# Fitting a nanobody to a DUF4262 domain-containing protein

The surface covered by this nanobody is a patchwork of loops and helical segments on a DUF4262 domain-containing protein from Streptomycetaceae. It includes a cluster of aromatic and aliphatic side chains, a glycine-rich loop and several charged groups.

Target sequence: MAHVQEHGWHVIGVGGGGDVPDWAFTVGLWHSHRIPEISMFGLDLHGLMHWVGDAATLLRDGAPREPGILLPDVVEGYQLRLQSVDNSWYRALFGTAVGFYRQTPVPIVQMVWPDREHRWPSDEQASPGCRAQPNLHLPVGRHPQGVWTEEAAWP

Starting nanobody: EVQLVESGGGLVQPGGSLRLSCAASGFTFYDSSMSWVRQAPGKGLEWVATIGGDGSWADYVDSVKGRFTISRDNAKKSLYLQMNSLRAEDTAVYYCAKGNNYLGGVAKEYRGQGTLVTVSS

A model of the two together, with the target as the first chain:
């Protein structure tokens, strides 16, 4: 609460475990600026937190915010894709944001990154790390079973 | 408190081989992807390779594919880079890093001090 009021929002980094990659997300962007919370998955934690923070600044300063939009200038040389997050993932992956908004489901987007050949996770030829990103616009029950659905099922 | 110690660097002729090792402590090794990054003289850090926590997958920068192999031994908390068919442009300080640095960037607290590989006649 206090640091969100001071800076308008905060970045949370989450270390995965075993085969579960790391992720990061904002808390407070919706409160302070009516911008969806931003998340990013599957890279080193410090990089994720840095780029989520840079994306938050770009959206605050007027960059397009809609799902499906390509966002240049966050990672040099790459365009990232903003994609909606189905709220079935919120409690498992975004608990701090759920707590901050007192269970009110606010919009969250995933910042999806391409591989070095600019292929998206849906491309079978994309690098293994790129393909390991979750597809969070799908409800949990529609997502292919694996590390992300196991994480979402965690008690 | 992440501690990573690289070893195995040295001087080698073009076409030669080296095997780098990295001893890890201060975190649960098998829970984390691991990367090798390198810094050539006067250049920035370049991502080289990443291996998943269980070793089931690996990814490499195009310039080293087919020549370098990343591997890990989770029981020994060790990361390895087998470098074959070495070229002058592989000359760099090589760093072991915690996490997937595929898109670049590594914080100093998440990498070791590095080991120098010099490929020269």
């Amino acid at each position: 609460m206090a640091h969100v009021q001071e800076h308008g929002w905060h970045v949370i980094g989450v270390g995965g475990g075993g085969d579960v990659p790391d992720w990061a997300f904002t808390v407070g962007l919706w409160h302070s600026h009516r911008i969806p919370e931003i998340s990013m998955f599957g890279l080193d934690l410090h990089g994720l937190m840095h780029w989520v923070g840079d994306a938050a600044t770009l959206l605050r300063d007027g960059a397009p915010r809609e799902p499906g939009i390509l966002l240049p200038d966050v990672v040099e040389g790459y365009q990232l894709r903003l994609q909606s997050v189905d709220n079935s993932w919120y409690r498992a992956l975004f608990g701090t944001a759920v707590g901050f908004y007192r269970q009110t489901p606010v919009p969250i987007v995933q910042m999806v990154w391409p591989d070095r050949e600019h292929r998206w996770p849906s491309d079978e030829q994309a690098s293994p790390g790129c393909r390991a990103q979750p597809n969070l616009h799908l409800p949990v029950g529609r997502h292919p079973q694996g590390v992300w659905t196991e994480e979402a099922a965690w008690p | 408190e992440v501690q990573l110690v690289e070893s195995g660097g040295g001087l080698v002729q073009p076409g030669g081989s080296l095997r780098l090792s990295c001893a890890a402590s201060g975190f649960t090794f098998y829970d984390s992807s691991m990367s090798w990054v390198r810094q050539a003289p006067g250049k920035g850090l370049e991502w080289v390779a990443t291996i998943g926590g269980d070793g089931s997958w690996a990814d490499y920068v195009d310039s080293v594919k087919g020549r370098f192999t990343i591997s890990r031994d989770n029981a020994k908390k060790s990361l390895y880079l087998q470098m074959n068919s070495l070229r002058a442009e592989d000359t760099a300080v090589y760093y072991c890093a915690k996490g997937n640095n595929y898109l670049g960037g590594v914080a100093k607290e998440y990498r070791g001090q590095g080991t120098l590989v010099t490929v020269s006649s």

Every structure and binding verdict here comes from computation rather than experiment. Residues are numbered sequentially along each chain, not by an antibody scheme.

At the start, the nanobody's CDR3 loop lies across the target's hydrophobic cluster of L43, W51, V75, Y78 and W113. CDR1 meets target G17 and G18, while CDR2 reaches from target D19 to the stretch from S127 to G129. Each design is compared with the parent, the best design so far, which changes only when a variant outranks it.

## CDR2 beside target S127 and P128

The first design makes D59->N, replacing an aspartate that hydrogen-bonds to target S127 and rests against P128. When this mutation is modeled, it appears to impair binding severely. No reliable placement of the nanobody emerges. Asparagine keeps the size of aspartate but loses its charge, which suggests that the carboxylate matters.

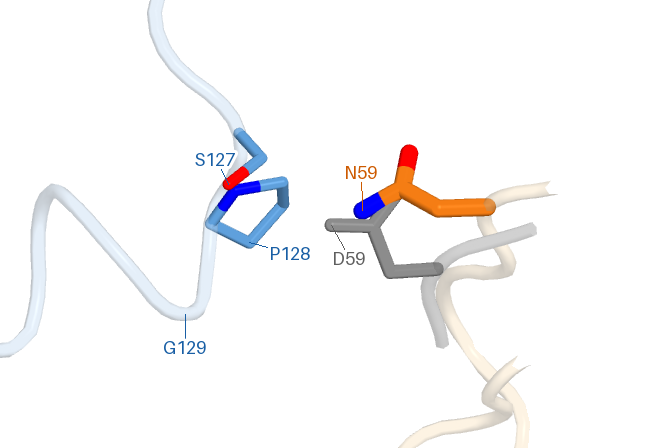
D59->N, with the old side chain in gray, the new one in orange, and target S127, P128 and G129 in blue. Only one of the repeated predictions is pictured each time, with dashes for its possible hydrogen bonds; only those that persist from model to model count as bonds in the text.

## CDR3 on the hydrophobic cluster

L103->M changes the leucine that nestles among target L43, W51, V75, Y78 and W113. The predicted verdict is reduced binding. Methionine reaches the same residues, so the contacts alone do not explain the loss. Its more flexible chain may cost more to hold still.

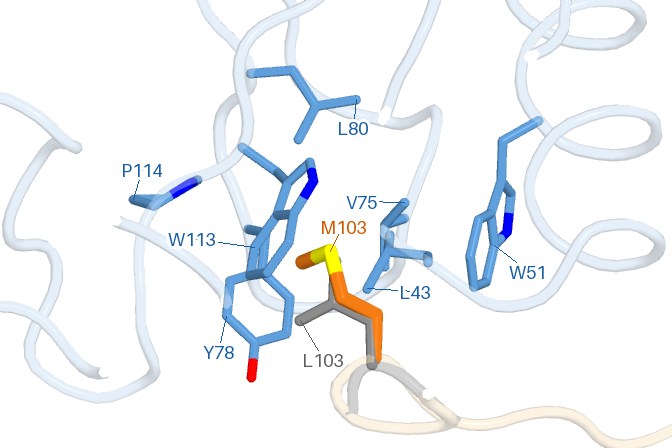
L103->M among target L43, W51, V75, Y78 and W113.

Next door, G104->P replaces a glycine that only grazes target W51. Looking at this design, the computed verdict is strongly unfavorable. The complex has no dependable pose. Proline restricts the backbone, perhaps in a way that this particular parent cannot accommodate.

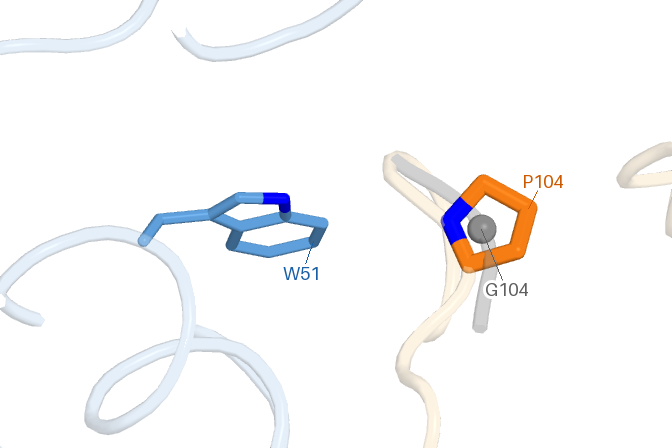
G104->P beside target W51.

Y102->L alters a tyrosine that lies against target W113, D115, R116 and S127 and also hydrogen-bonds with R116. As modeled, the leucine appears to weaken binding greatly. Its contacts cannot be assigned with confidence. A smaller, branched side chain probably cannot span the surface that the ring covers.

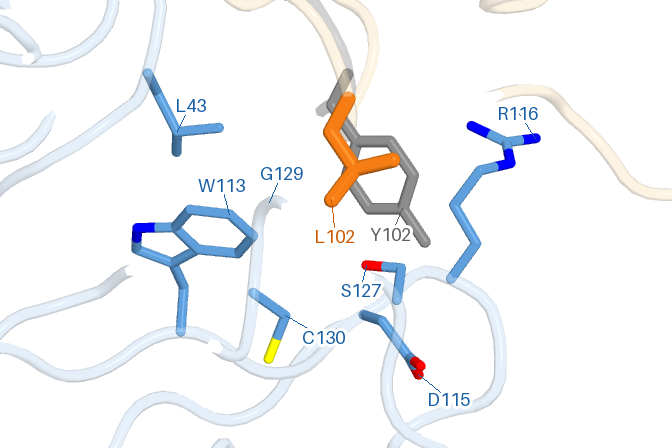
Y102->L with target W113, D115, R116 and S127.

## CDR2 at the glycine-rich loop

D54->R reverses the charge of an aspartate sitting close to the target's own D19. The verdict is improved predicted binding, and this design becomes the parent. Binder R54 leans on target G18 and D19, and its backbone hydrogen-bonds to D19. Binder S56 and the backbone of G53 also bond to that aspartate, although binder W57 loses touch with target P128. Relieving the repulsion between like charges plausibly lets the loops settle together.

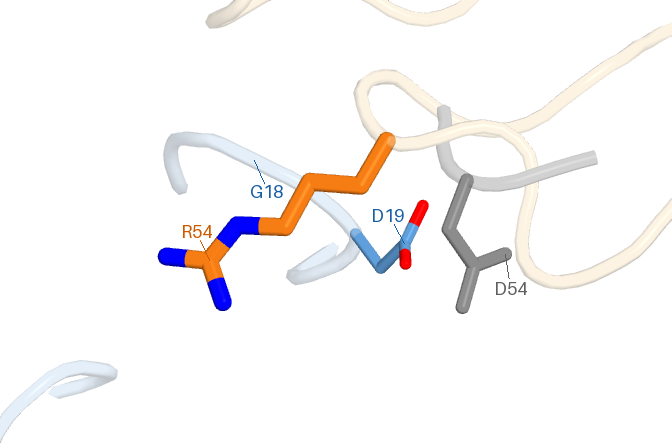
D54->R facing target G18 and D19.

## CDR3 along target G42 to D44

G99->L puts a bulky side chain on a glycine that just brushes target D44. Here the modeled binding verdict is very unfavorable. No convincing bound arrangement is found, possibly because the base of CDR3 has no room for leucine or needs the flexibility of glycine.

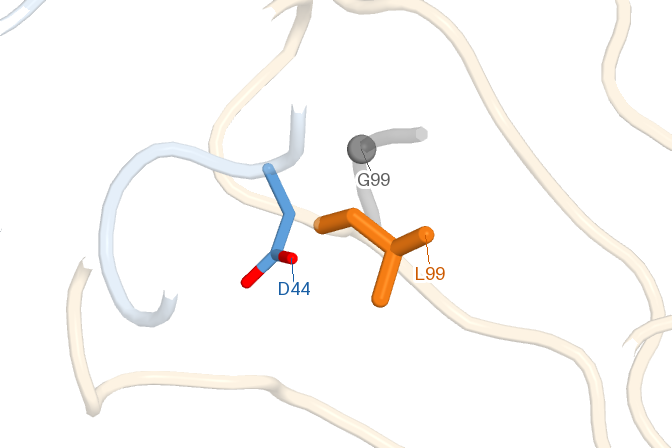
G99->L, laid onto the parent's pose, near target D44.

N100->F replaces an asparagine that hydrogen-bonds to the backbone of target G42, touches L43 and pairs backbone to backbone with D44. In the model, this substitution appears to impair binding. Phenylalanine keeps the L43 and D44 contacts and reaches target W113 and G129, but the bond to G42 disappears. Binder N101 also loses its bond to target D44, and binder Y102 its contact with target S127. The added packing seems not to repay the lost polar interactions.

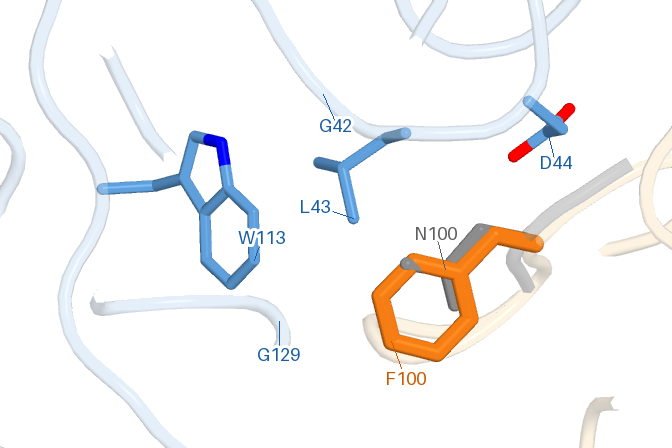
N100->F with target G42, L43, D44, W113 and G129.

## CDR1 and the span of CDR3

The next design combines Y30->S + G104->P + K108->P. In the parent, Y30 skims target G18, G104 skims target R116, and K108 has no lasting contact. The computed verdict is greatly improved binding, and all three mutations pass into the new parent.

Binder P104 now sits against target V75 and Y78, while S30 still only skims the target and P108 has no steady partner. Binder V106 gains target G47 and H50, binder W57 regains target P128, and binder A107 and Y110 leave target H46. This pattern suggests that CDR3 has reseated, perhaps stiffened by the prolines. Since G104->P fares badly alone in the starting design, its effect seems to depend on the surrounding sequence, and no single mutation can take the credit.

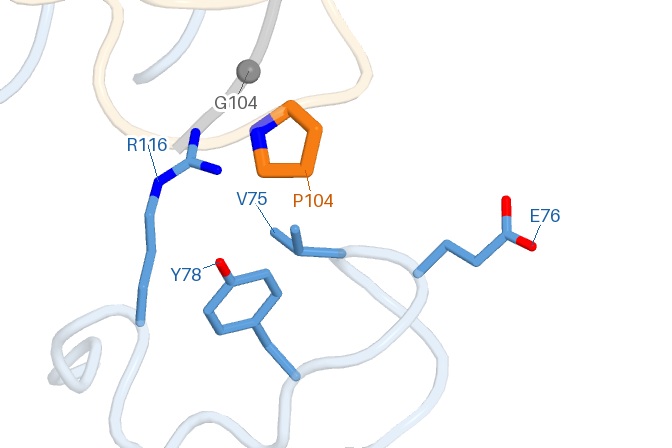
G104->P with target V75, E76, Y78 and R116.

Y102->K exchanges the tyrosine, which in this parent covers target W113, D115 and R116 and still hydrogen-bonds with R116. For lysine, the prediction is strongly unfavorable. The nanobody cannot be placed reliably. Even with target D115 nearby, a flexible, positively charged chain seems no better a substitute for the ring than leucine.

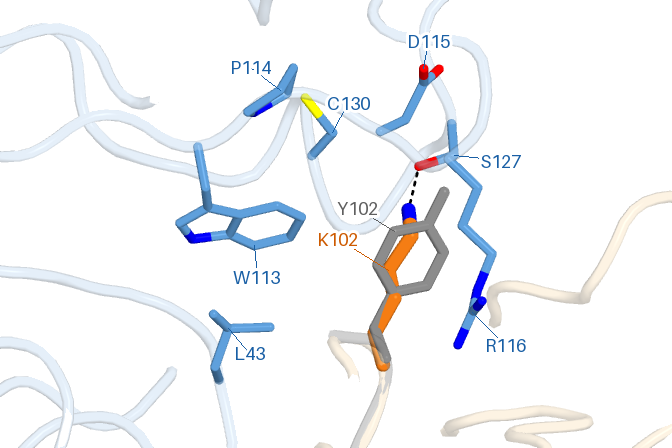
Y102->K near target W113, D115 and R116.

L103->I swaps the leucine lodged among target L43, W51, V75, Y78 and W113 for its isomer. Once modeled, it appears to impair binding sharply. Isoleucine touches the same residues, but binder P104 loses target V75. That only partly explains so large a drop. Branching closer to the backbone may spoil the fit of the loop.

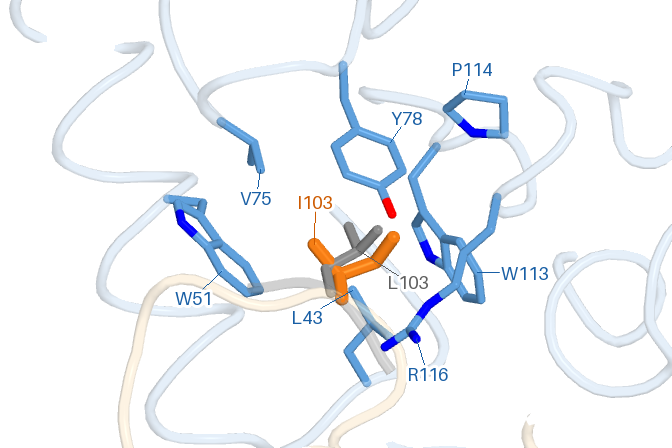
L103->I among target L43, W51, V75, Y78 and W113.

L103->S trades the same leucine, with its hydrophobic neighbors, for a small polar residue. The verdict is much reduced predicted binding. No trustworthy pose results, and serine presumably leaves the nonpolar site unfilled.

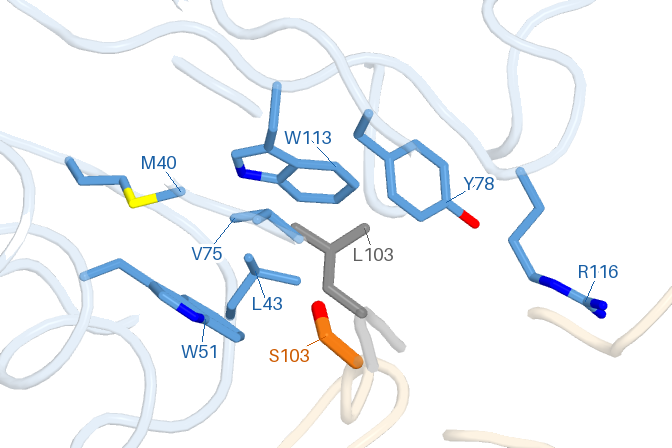
L103->S with target M40, L43, W51, V75, Y78 and W113.

In CDR1, S30->T adds a methyl group to a serine at the fringe of target G18. Looking at this mutation, the computed verdict is neutral, so the parent keeps serine. Threonine makes equally faint contact, which probably explains why the choice matters little.

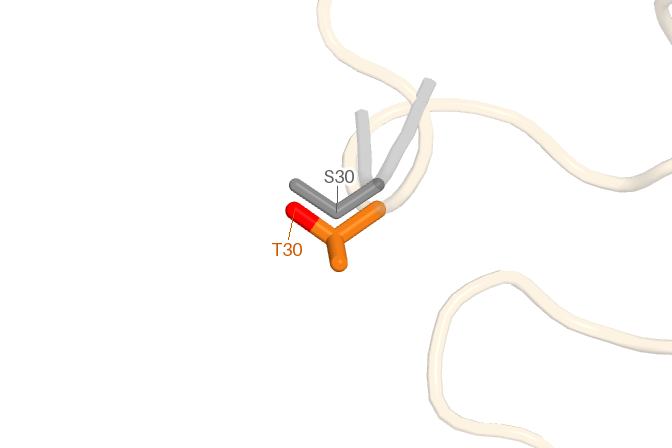
S30->T, with no target residue close enough to be drawn.

Back in CDR3, N100->L replaces the asparagine that hydrogen-bonds to the backbones of target G42 and D44 and touches L43. The modeled leucine appears to damage binding heavily. The bound position becomes uncertain. Like phenylalanine, leucine has no side-chain hydrogen-bond donor, which points again to the bond with target G42.

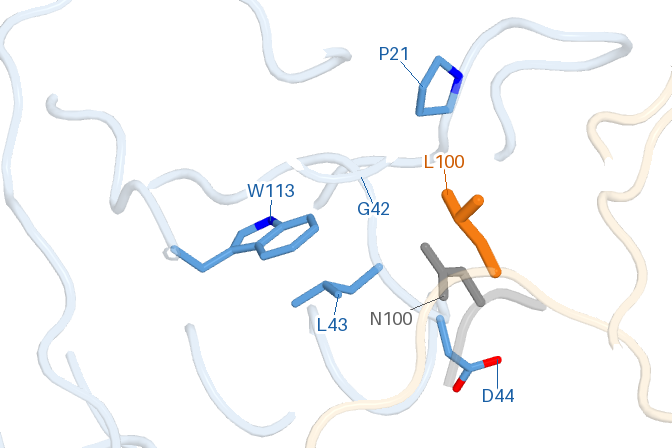
N100->L beside target G42, L43 and D44.

## CDR2 from target D19 to P128

G52->S gives a hydroxyl to a position that hardly reaches target D19. The predicted verdict is improved binding, and the serine joins the parent. Binder S52 hydrogen-bonds to target D19, and binder W57 gains contact with target A132. Serine is likely small enough to fit while offering the carboxylate another donor.

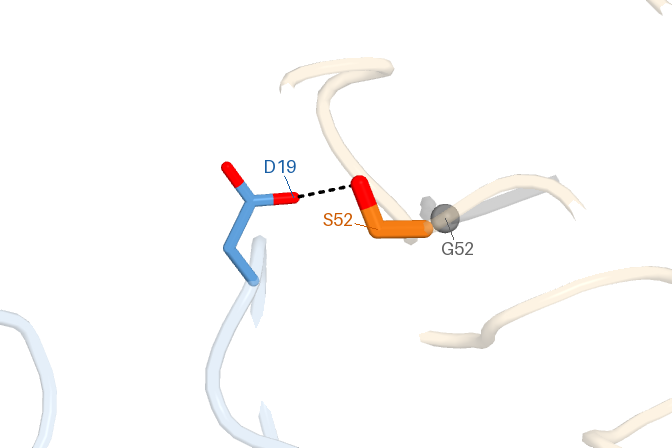
G52->S next to target D19.

R54->G removes the side chain that rests on target G18 and D19, at a position whose backbone bonds to D19. In this case the computed verdict is neutral, and arginine stays. Glycine keeps that bond and adds one to the backbone of target G18, as does binder S30. Binder G55 takes over from G53 in bonding to target D19. The earlier gain therefore probably owes more to removing aspartate than to adding a positive charge.

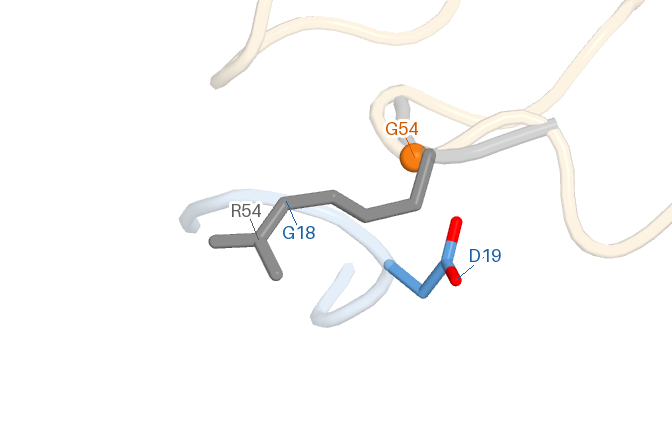
R54->G facing target G18 and D19.

D59->I replaces an aspartate that, in this parent, lies against target P128 without its earlier bond to S127. When modeled, isoleucine appears to impair binding severely. No well-defined complex emerges. The parent's contacts do not account for this, but the similar result with asparagine suggests a preference for negative charge here.

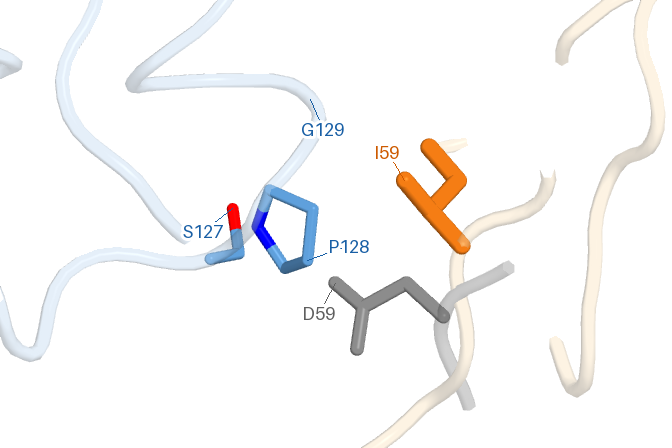
D59->I with target S127, P128 and G129.

## The interface as a whole

The best design carries Y30->S + G52->S + D54->R + G104->P + K108->P. It is predicted to bind far better than the start, and its interface is modeled with confidence.

Final nanobody: EVQLVESGGGLVQPGGSLRLSCAASGFTFSDSSMSWVRQAPGKGLEWVATISGRGSWADYVDSVKGRFTISRDNAKKSLYLQMNSLRAEDTAVYYCAKGNNYLPGVAPEYRGQGTLVTVSS

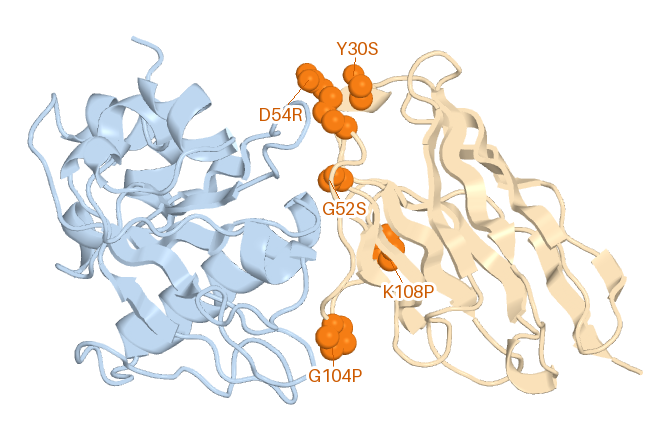
The final complex, with the target in pale blue, the nanobody in pale orange, and side chains that differ from the start as orange spheres.

The predictions favor a binder anchored by CDR3: leucine at 103 in the target's hydrophobic cluster, tyrosine at 102 against target W113, D115 and R116, and asparagine at 100 bonding to the backbone of target G42. They also favor keeping the binder's G99 and D59. Proline at 104 suits target V75 and Y78 in a binder that also carries S30, R54 and P108, but is disfavored as a lone change to the start.

Around target D19, the models prefer hydrogen-bond donors, such as binder S52, S56 and the CDR2 backbone. There is some latitude nearby, with arginine or glycine at binder position 54 and serine or threonine at 30. What they disfavor is negative charge facing target D19, bulk at binder position 99, nonpolar side chains at 100, loss of the ring at 102, and even conservative substitutions at 59 and 103.